# Designing a minibinder for Runella cytochrome c

A tyrosine set in a proline-rich loop is the only aromatic residue at this site on cytochrome c from Runella. Around it, loops and helical segments present a mixture of nonpolar, polar and positively charged side chains.

Target sequence, possibly one domain of the protein: MKRFTKMLLAAGFFCAGTTIANAQTQIPADIEALLSKNTCLACHRVDQRLVGPGYKEVMAKKKYKPEQIVELIYAPKPANWPGYPPMAALANVPKDEALKIAKWIVTLAPKKK

Starting binder, 75 residues long: SKLEEIERMLEQFERMMEEFVENFFEQVRRQLEKRRENESEEELRRYIEQQMQQFMSHMRSMMRYLRRLIMEILD

Here is the predicted structure of the unmutated complex.
């Protein structure tokens, strides 16, 4: 099939696979389990846009404290993110899990000068 | 043209929707596998109902967004 002949399996991209793939932020296993359990990763990534903003973009553009992120999980404010689809409220996320997720998200803020 | 802009937006929206649906149900399926070992049929039913309601809420939100974008192009 002609599509398979377009494969960039040529060894040239072998080196590209070693360059930046490890720069992607790793999610702690316990946090990843909470994000997956509550289907957050259907719309969010850490380092890039998906349906909603990546979590690093959130913390780069907003100075949220963990409690504010918890409030936004239950009552999103889509006017804060006009270039994205509005986030629907996640009424069924347990509060202790929302707080654990929020505390991790705030650790993604860029360092202050 | 306006029609070309709408076509490009629909293609982009379709890809976003495909990713959302794949990711949402992958997470639900993984959760069901974990829960099936320890939860009653009634607990699993509640979980599925909650996830379907959440899915529909996300779908409504994204469809309203698409409508808004299309109307902006037409205006």
């Amino acid at each position: 099939m002609k599509r398979f002949t377009k494969m960039l399996l040529a060894a040239g991209f072998f080196c590209a696979g070693t360059t930046i793939a490890n720069a992607q932020t790793q999610i702690p296993a316990d946090i990843e389990a909470l994000l997956s359990k509550n289907t957050c990763l259907a719309c969010h990534r850490v380092d890039q846009r998906l349906v909603g903003p990546g979590y690093k973009e959130v913390m780069a553009k907003k100075k949220y404290k963990p409690e504010q992120i918890v409030e936004l999980i239950y009552a999103p404010k889509p006017a804060n993110w006009p270039g994205y689809p509005p986030m629907a409220a996640l009424a069924n996320v347990p509060k202790d899990e929302a707080l654990k997720i929020a505390k991790w998200i705030v650790t993604l803020a860029p360092k202050k000068k | 043209s306006k029609l070309e802009e709408i076509e490009r937006m629909l293609e982009q929206f379709e890809r976003m929707m495909e990713e959302f649906v794949e990711n949402f149900f992958e997470q639900v399926r993984r959760q069901l596998e974990k829960r099936r070992e320890n939860e009653s049929e009634e607990e699993l039913r509640r979980y599925i109902e909650q996830q379907m309601q959440q899915f529909m809420s996300h779908m409504r939100s994204m469809m309203r967004y698409l409508r808004r974008l299309i109307m902006e192009i037409l205006d």

All structures and binding outcomes here are computed predictions, not laboratory measurements.

The binder meets the target with two helices. Each variant mutates the binder and is compared with the baseline, the best design so far. Mutations carry forward only when a variant becomes the new baseline.

## 1. Q12E

Binder Q12, in helix 1, has no lasting contact with the target. Does Q12E weaken or strengthen the association?

Prediction: It does neither. E12 also finds no regular partner, which probably explains why the added charge is tolerated.

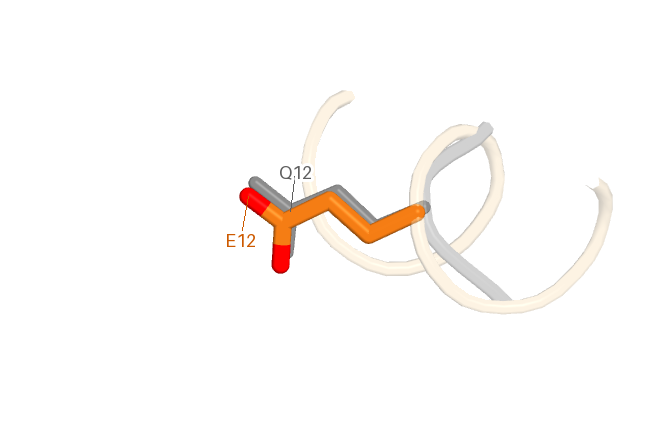
Q12E, with the old side chain gray and the new one orange; target residues, blue in other close-ups, are too distant to appear. Dashes in these pictures mark polar contacts in a single prediction; the discussion ignores those that don't recur across predictions.

## 2. F24L

Binder F24, in helix 1, rests against target T39 and A42. Is F24L expected to enhance or reduce affinity?

Prediction: It is expected to reduce it. The binder can no longer be placed reliably on the target. Leucine is still hydrophobic, so the ring's size or shape probably matters.

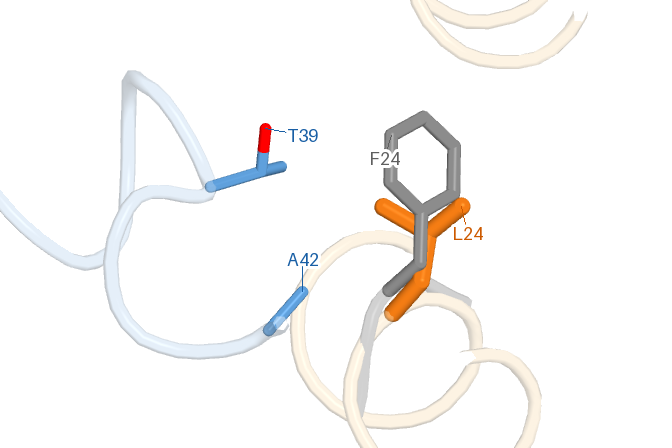
F24L beside target T39 and A42.

## 3. Q54L

Binder Q54, in helix 2, hydrogen-bonds to the backbone of target A89 and touches L90. Would Q54L make binding worse or better?

Prediction: Neither. Leucine loses the hydrogen bond but stays against target L90, where nonpolar contact may make up the difference.

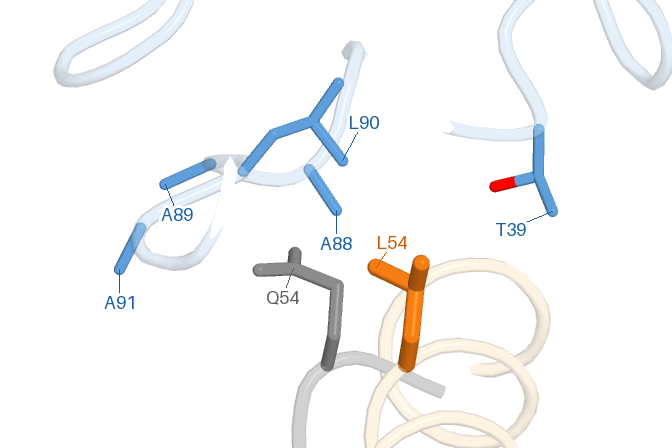
Q54L near target A88, A89, L90 and A91.

## 4. Y65R

Binder Y65, in helix 2, lies along target Y84, P85 and P86. For binding, is Y65R one to keep or toss?

Prediction: Toss; binding worsens greatly. No dependable bound arrangement emerges. Aromatic rings sit well against prolines, and a flexible, charged arginine is probably a poor substitute.

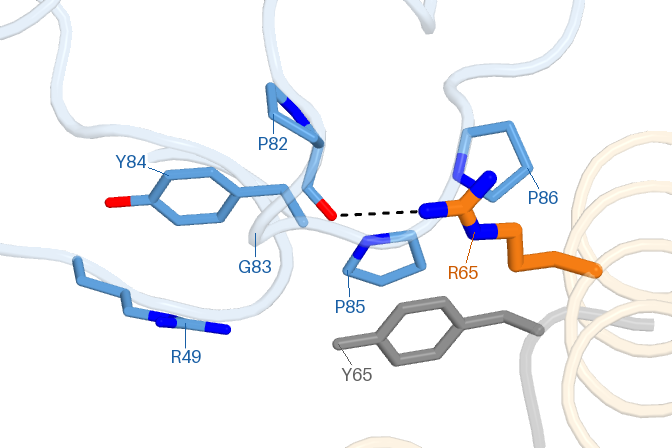
Y65R with target R49 and the loop from P82 to P86.

## 5. S61G

Binder S61, in helix 2, hydrogen-bonds to the backbone of target P86. Does S61G leave binding unchanged?

Prediction: No, binding goes up, and S61G enters the baseline. Glycine only grazes target P85 and P86. Binder M62 now meets target P85, while binder Y65 trades its contact with target P86 for one with G83 and a hydrogen bond to R49. Binder Q27 loses its hydrogen bond to the target L41 backbone. Removing the side chain may let helix 2 settle better against the loop.

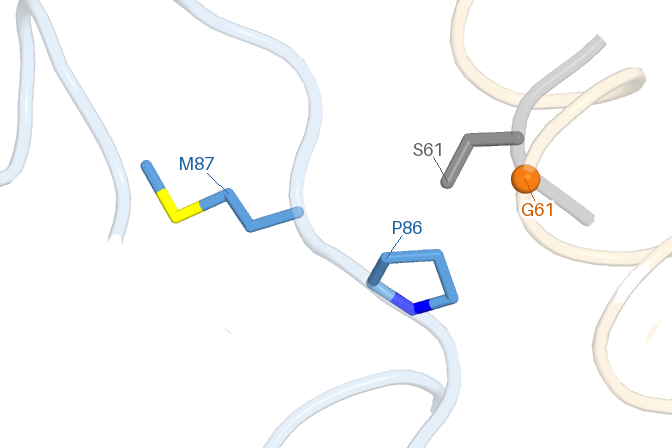
S61G opposite target P86 and M87.

## 6. H58Q

Binder H58, in helix 2, leans on target A88. Does H58Q weaken or strengthen the association?

Prediction: It weakens it. Glutamine keeps that contact and adds hydrogen bonds to the target backbone at P86 and A88, so the contacts do not explain the loss. Such bonds replace bonds to water and need not bring a net gain.

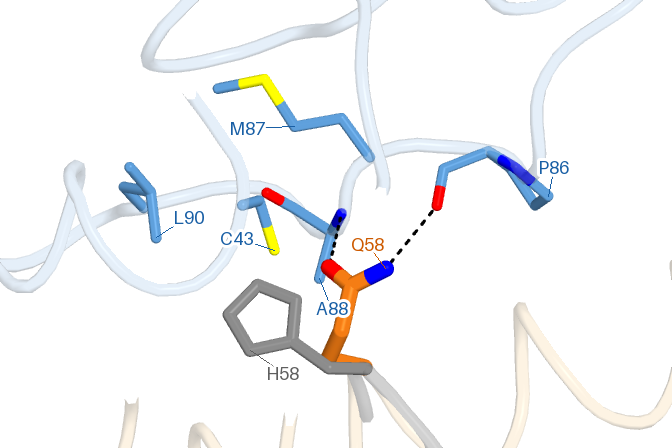
H58Q near target P86, M87 and A88.

## 7. Q27T

Binder Q27, in helix 1, touches target S36, T39 and L41. Is Q27T expected to enhance or reduce affinity?

Prediction: It is expected to reduce it. Only the contact with target T39 survives, suggesting that threonine is too short to span this patch.

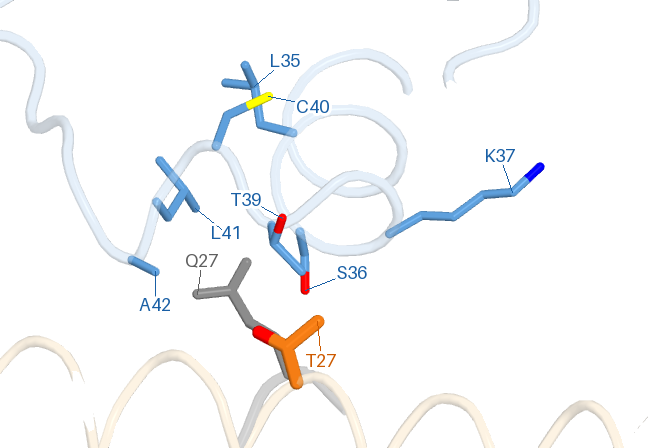
Q27T facing target S36, T39 and L41.

## 8. M62K

Binder M62, in helix 2, nestles against target V51 and P85. Would M62K make binding worse or better?

Prediction: Much worse. The binder's position becomes uncertain. A likely reason is that lysine brings a charge to a nonpolar patch that cannot compensate for the water it must shed.

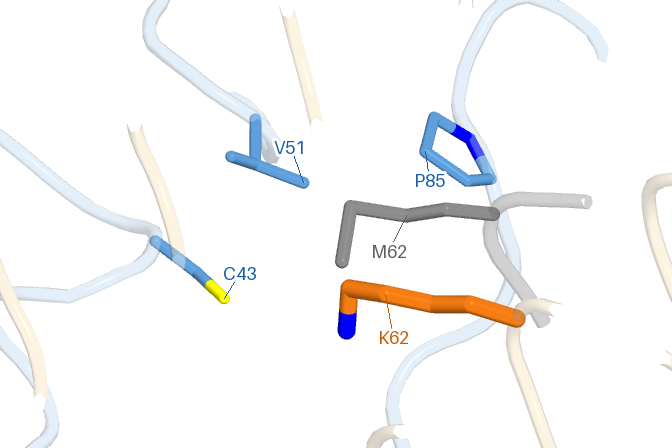
M62K with target C43, V51 and P85.

## 9. N23E

Binder N23, in helix 1, contacts target A42. For binding, is N23E one to keep or toss?

Prediction: Toss; binding worsens. Glutamate still touches target A42 and gains a salt bridge with R45. The cost of holding a charge beside the nonpolar alanine may outweigh that pairing.

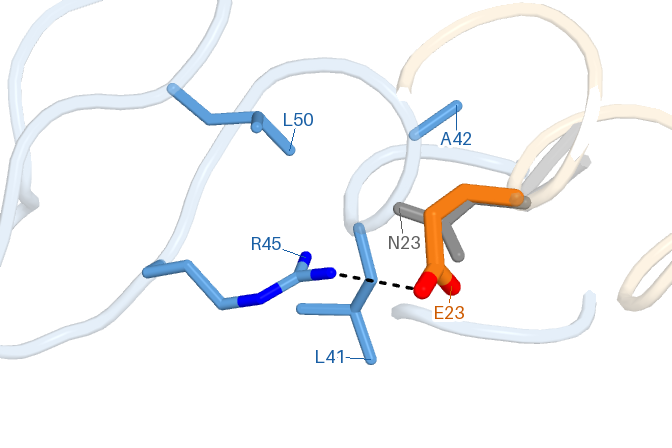
N23E near target A42 and R45.

## 10. Q27L

Binder Q27 still spans target S36, T39 and L41. Does Q27L leave binding unchanged?

Prediction: No, binding goes up, and Q27L joins S61G in the baseline. Leucine retains those contacts and also reaches target A42. Taken with Q27T, this suggests that the patch rewards both reach and nonpolar surface.

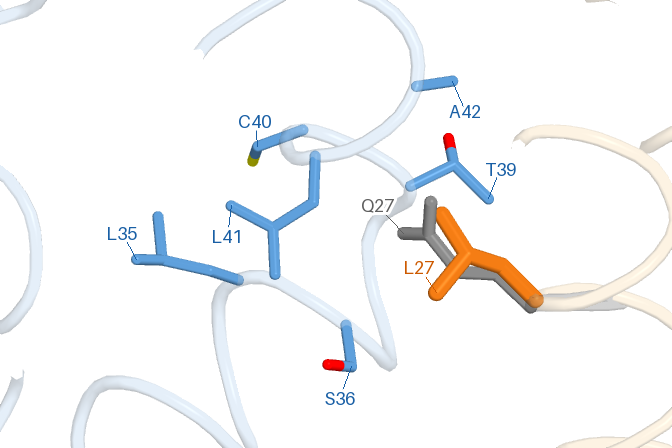
Q27L facing target S36, T39, L41 and A42.

## 11. L27T, Q50L and Y65V

Binder L27 covers target S36, T39, L41 and A42, and binder Q50, in helix 2, brushes target N92. Binder Y65 lies along target G83, Y84 and P85, hydrogen-bonding to the G83 backbone. Do L27T, Q50L and Y65V together weaken or strengthen the association?

Prediction: They weaken it greatly. The modelled complex is too uncertain to read contacts from. Threonine at 27 and loss of the ring at 65 are plausible causes, but their effects cannot be separated.

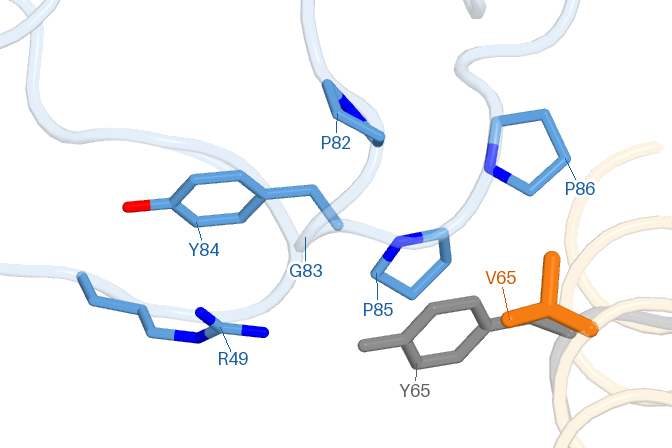
Y65V, with the variant laid onto the earlier design's pose, near target G83, Y84 and P85.

## 12. Q31T

Binder Q31, in helix 1, rests against target K37. Is Q31T expected to enhance or reduce affinity?

Prediction: It is expected to reduce it. Threonine still touches the lysine. Elsewhere, binder Y47 gains a hydrogen bond to the target K37 backbone and binder M62 loses target V51, among other shifts that offer no clear explanation.

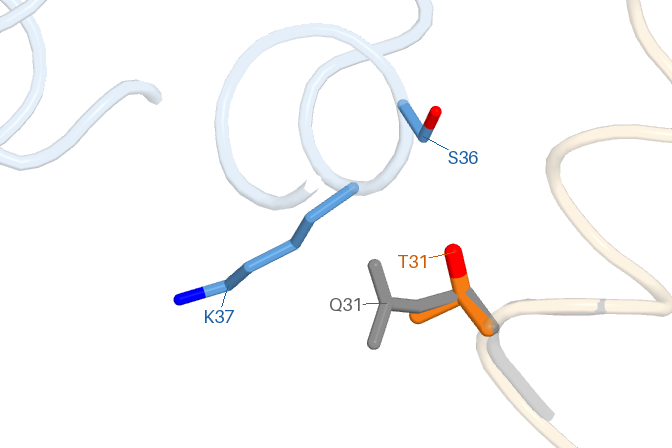
Q31T, with the old binder laid onto the new pose, beside target S36 and K37.

## 13. F20M

Binder F20, in helix 1, sits against target A42, C43 and V51. Would F20M make binding worse or better?

Prediction: Worse. Methionine keeps target C43 and V51, but both it and binder F24 lose target A42, and contacts along helix 2 rearrange. The rigid ring probably fills this space better than a flexible chain.

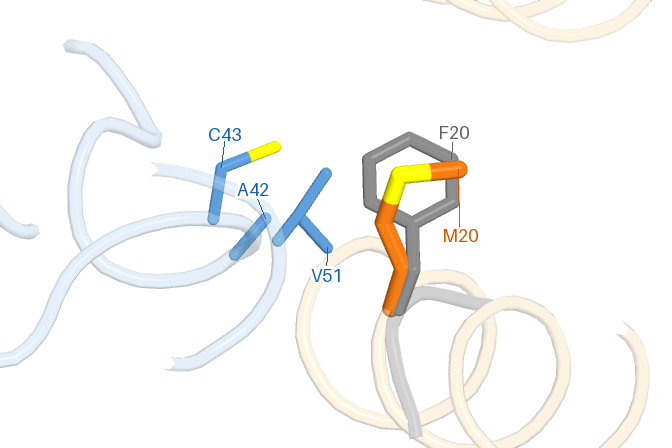
F20M with target A42, C43 and V51.

## 14. L27T, Q31W and G61F

Binder L27 covers target S36, T39, L41 and A42, binder Q31 meets target K37, and binder G61 skims target P86. For binding, is the combination of L27T, Q31W and G61F one to keep or toss?

Prediction: Toss; binding worsens sharply. The binder has no convincing placement. Phenylalanine at 61 may crowd the target loop, and threonine at 27 is already suspect, but no single mutation can be blamed.

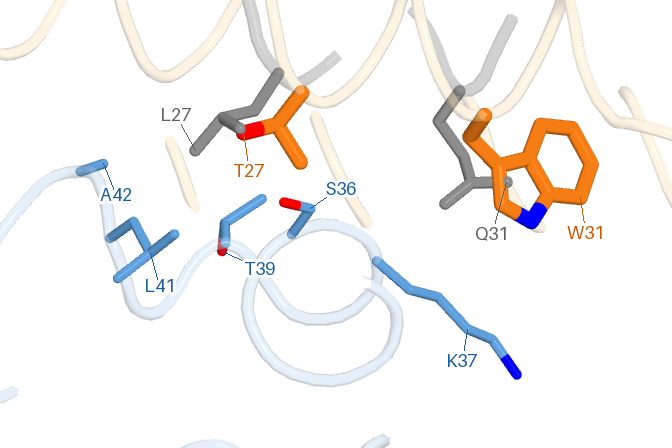
L27T and Q31W near target S36, K37, T39 and L41.

## 15. Y65W

Binder Y65 contacts target G83, Y84 and P85 and hydrogen-bonds to the G83 backbone. Does Y65W leave binding unchanged?

Prediction: Yes, essentially unchanged, so the baseline keeps tyrosine. Tryptophan gives up the hydrogen bond and lies on target Y84, P85 and P86. Set beside Y65R, this suggests that an aromatic face matters more than the hydroxyl group.

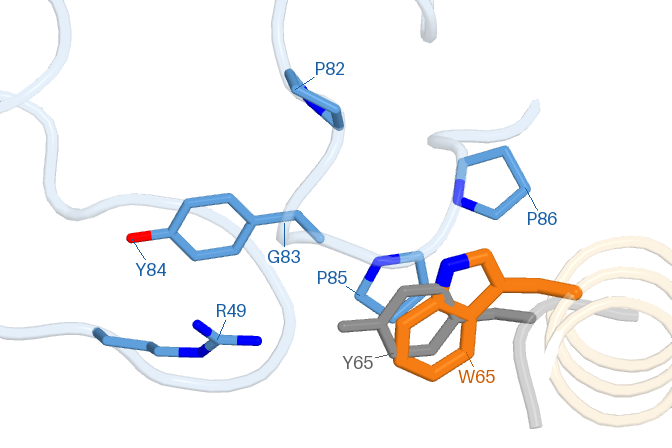
Y65W along target G83, Y84, P85 and P86.

## 16. E19G, F24L and Q54F

Binder E19, in helix 1, touches target L50, and binder F24 touches target T39 and A42. Binder Q54 meets target L90 and hydrogen-bonds to the A89 backbone. Do E19G, F24L and Q54F together weaken or strengthen the association?

Prediction: They weaken it greatly. Glycine has no stable contact, leucine keeps only target A42, and the new phenylalanine lies against target A88 and L90 without the hydrogen bond. F24L is unfavorable alone and probably contributes; the shares of the others are unknown.

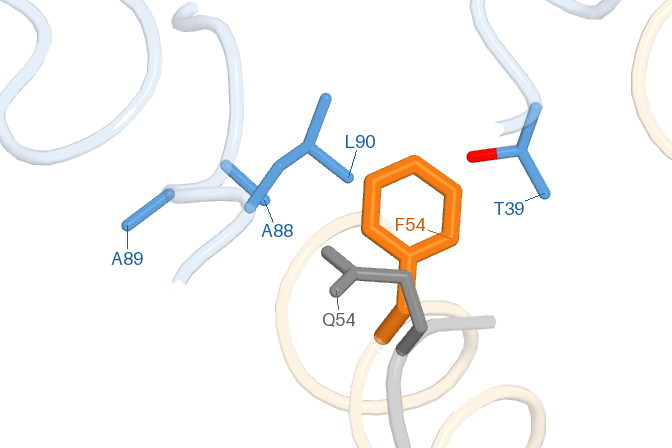
Q54F near target A88, A89 and L90.

## 17. R35H

Binder R35, in helix 1, makes only glancing contact with target K37. Is R35H expected to enhance or reduce affinity?

Prediction: It is expected to reduce it. Histidine has no consistent target contact, and easing the repulsion between positive charges brings no net benefit. The cause may be indirect: among other shifts, binder M62 loses target V51 and P85.

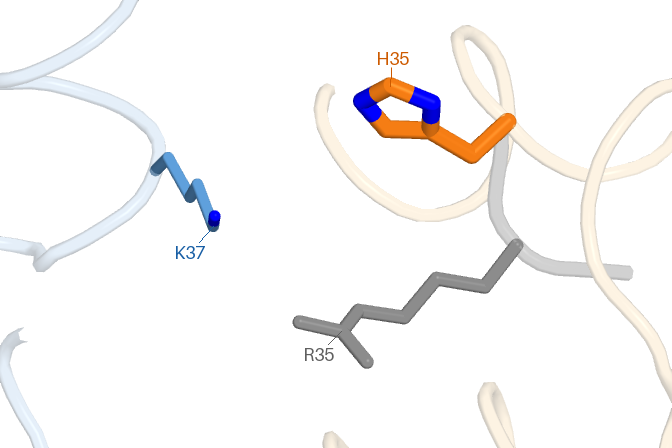
R35H near target K37.

## 18. Q12E, N23I and S57A

Binder Q12 has no regular target partner, binder N23 touches target A42, and binder S57, in helix 2, grazes target A88. Would Q12E, N23I and S57A together make binding worse or better?

Prediction: Better, and all three enter the baseline. Their own contacts stay much the same, while binder E19 gains a salt bridge with target R45 and binder L27 loses target A42. Isoleucine may suit the nonpolar surface, and alanine may steady helix 2. Q12E is neutral alone, but neither of the others is isolated, so the credit belongs to the set.

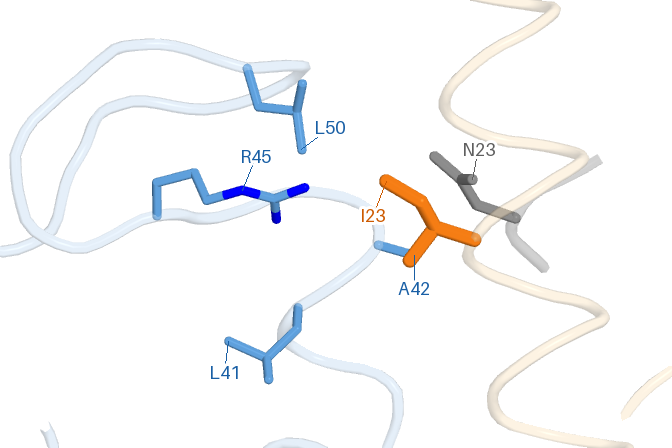
N23I with target L41, A42, R45 and L50.

## 19. Q31T, H58Q and Y65W

Binder Q31 touches target K37, and binder H58 touches target A88. Binder Y65 lies along target G83, Y84 and P85, hydrogen-bonding to R49 and the G83 backbone. For binding, is the combination of Q31T, H58Q and Y65W one to keep or toss?

Prediction: Toss; binding worsens. Each new residue makes the same contacts as when introduced alone. The tyrosine's hydrogen bonds disappear, as does the salt bridge from binder E19 to target R45. Q31T and H58Q are each unfavorable separately and probably contribute here.

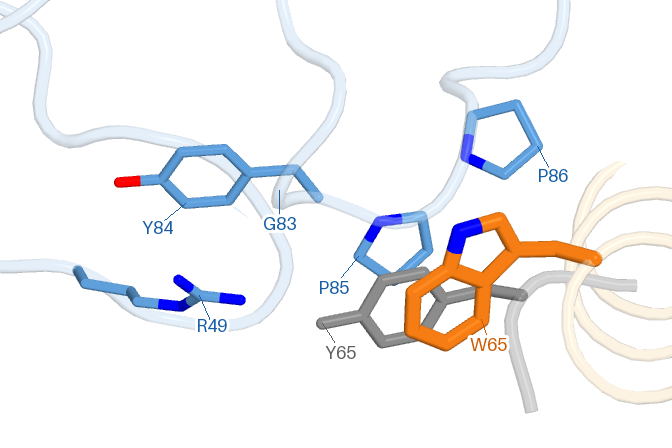
Y65W near target R49, Y84, P85 and P86.

## The resulting design

Variant 18 is the best design overall. It carries Q12E, N23I, Q27L, S57A and S61G, has a confidently modelled interface, and is predicted to bind far better than the starting binder.

Final sequence: SKLEEIERMLEEFERMMEEFVEIFFELVRRQLEKRRENESEEELRRYIEQQMQQFMAHMRGMMRYLRRLIMEILD

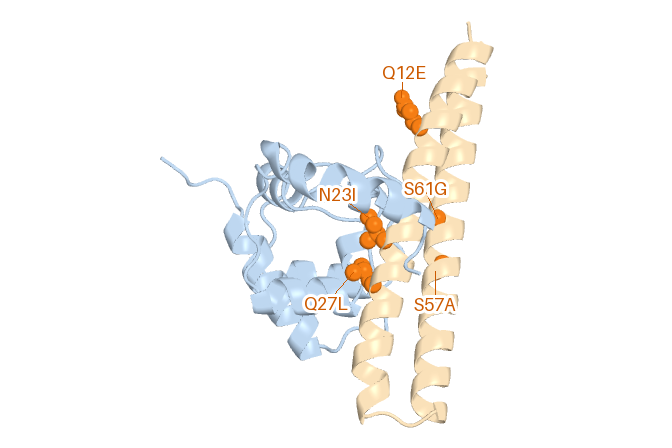
The whole final complex, with the target pale blue, the binder pale orange and side chains that differ from the start as orange spheres.

## What this target wants from a binder

On binder helix 1, the predictions favor a broad nonpolar face. Phenylalanines at 20 and 24 cover target T39, A42, C43 and V51, and leucine at 27 extends the coverage to target S36 and L41. Isoleucine at 23 fits this pattern, though its support comes only from a combination. Binder Q31 and R35 are worth retaining near target K37, and binder E19 pairs with target R45.

On helix 2, the predictions favor glycine at 61 opposite the target's prolines, nonpolar methionine at 62, and an aromatic ring at 65, either tyrosine or tryptophan. Histidine is preferred to glutamine at 58, while 54 accepts glutamine or leucine.

They argue against positive charge at binder positions 62 and 65, glutamate at 23, threonine at 27 or 31, and giving up the rings at 20 and 24. An extra hydrogen bond or salt bridge does not guarantee better predicted binding here, and well-fitted nonpolar contact appears to be the more dependable guide.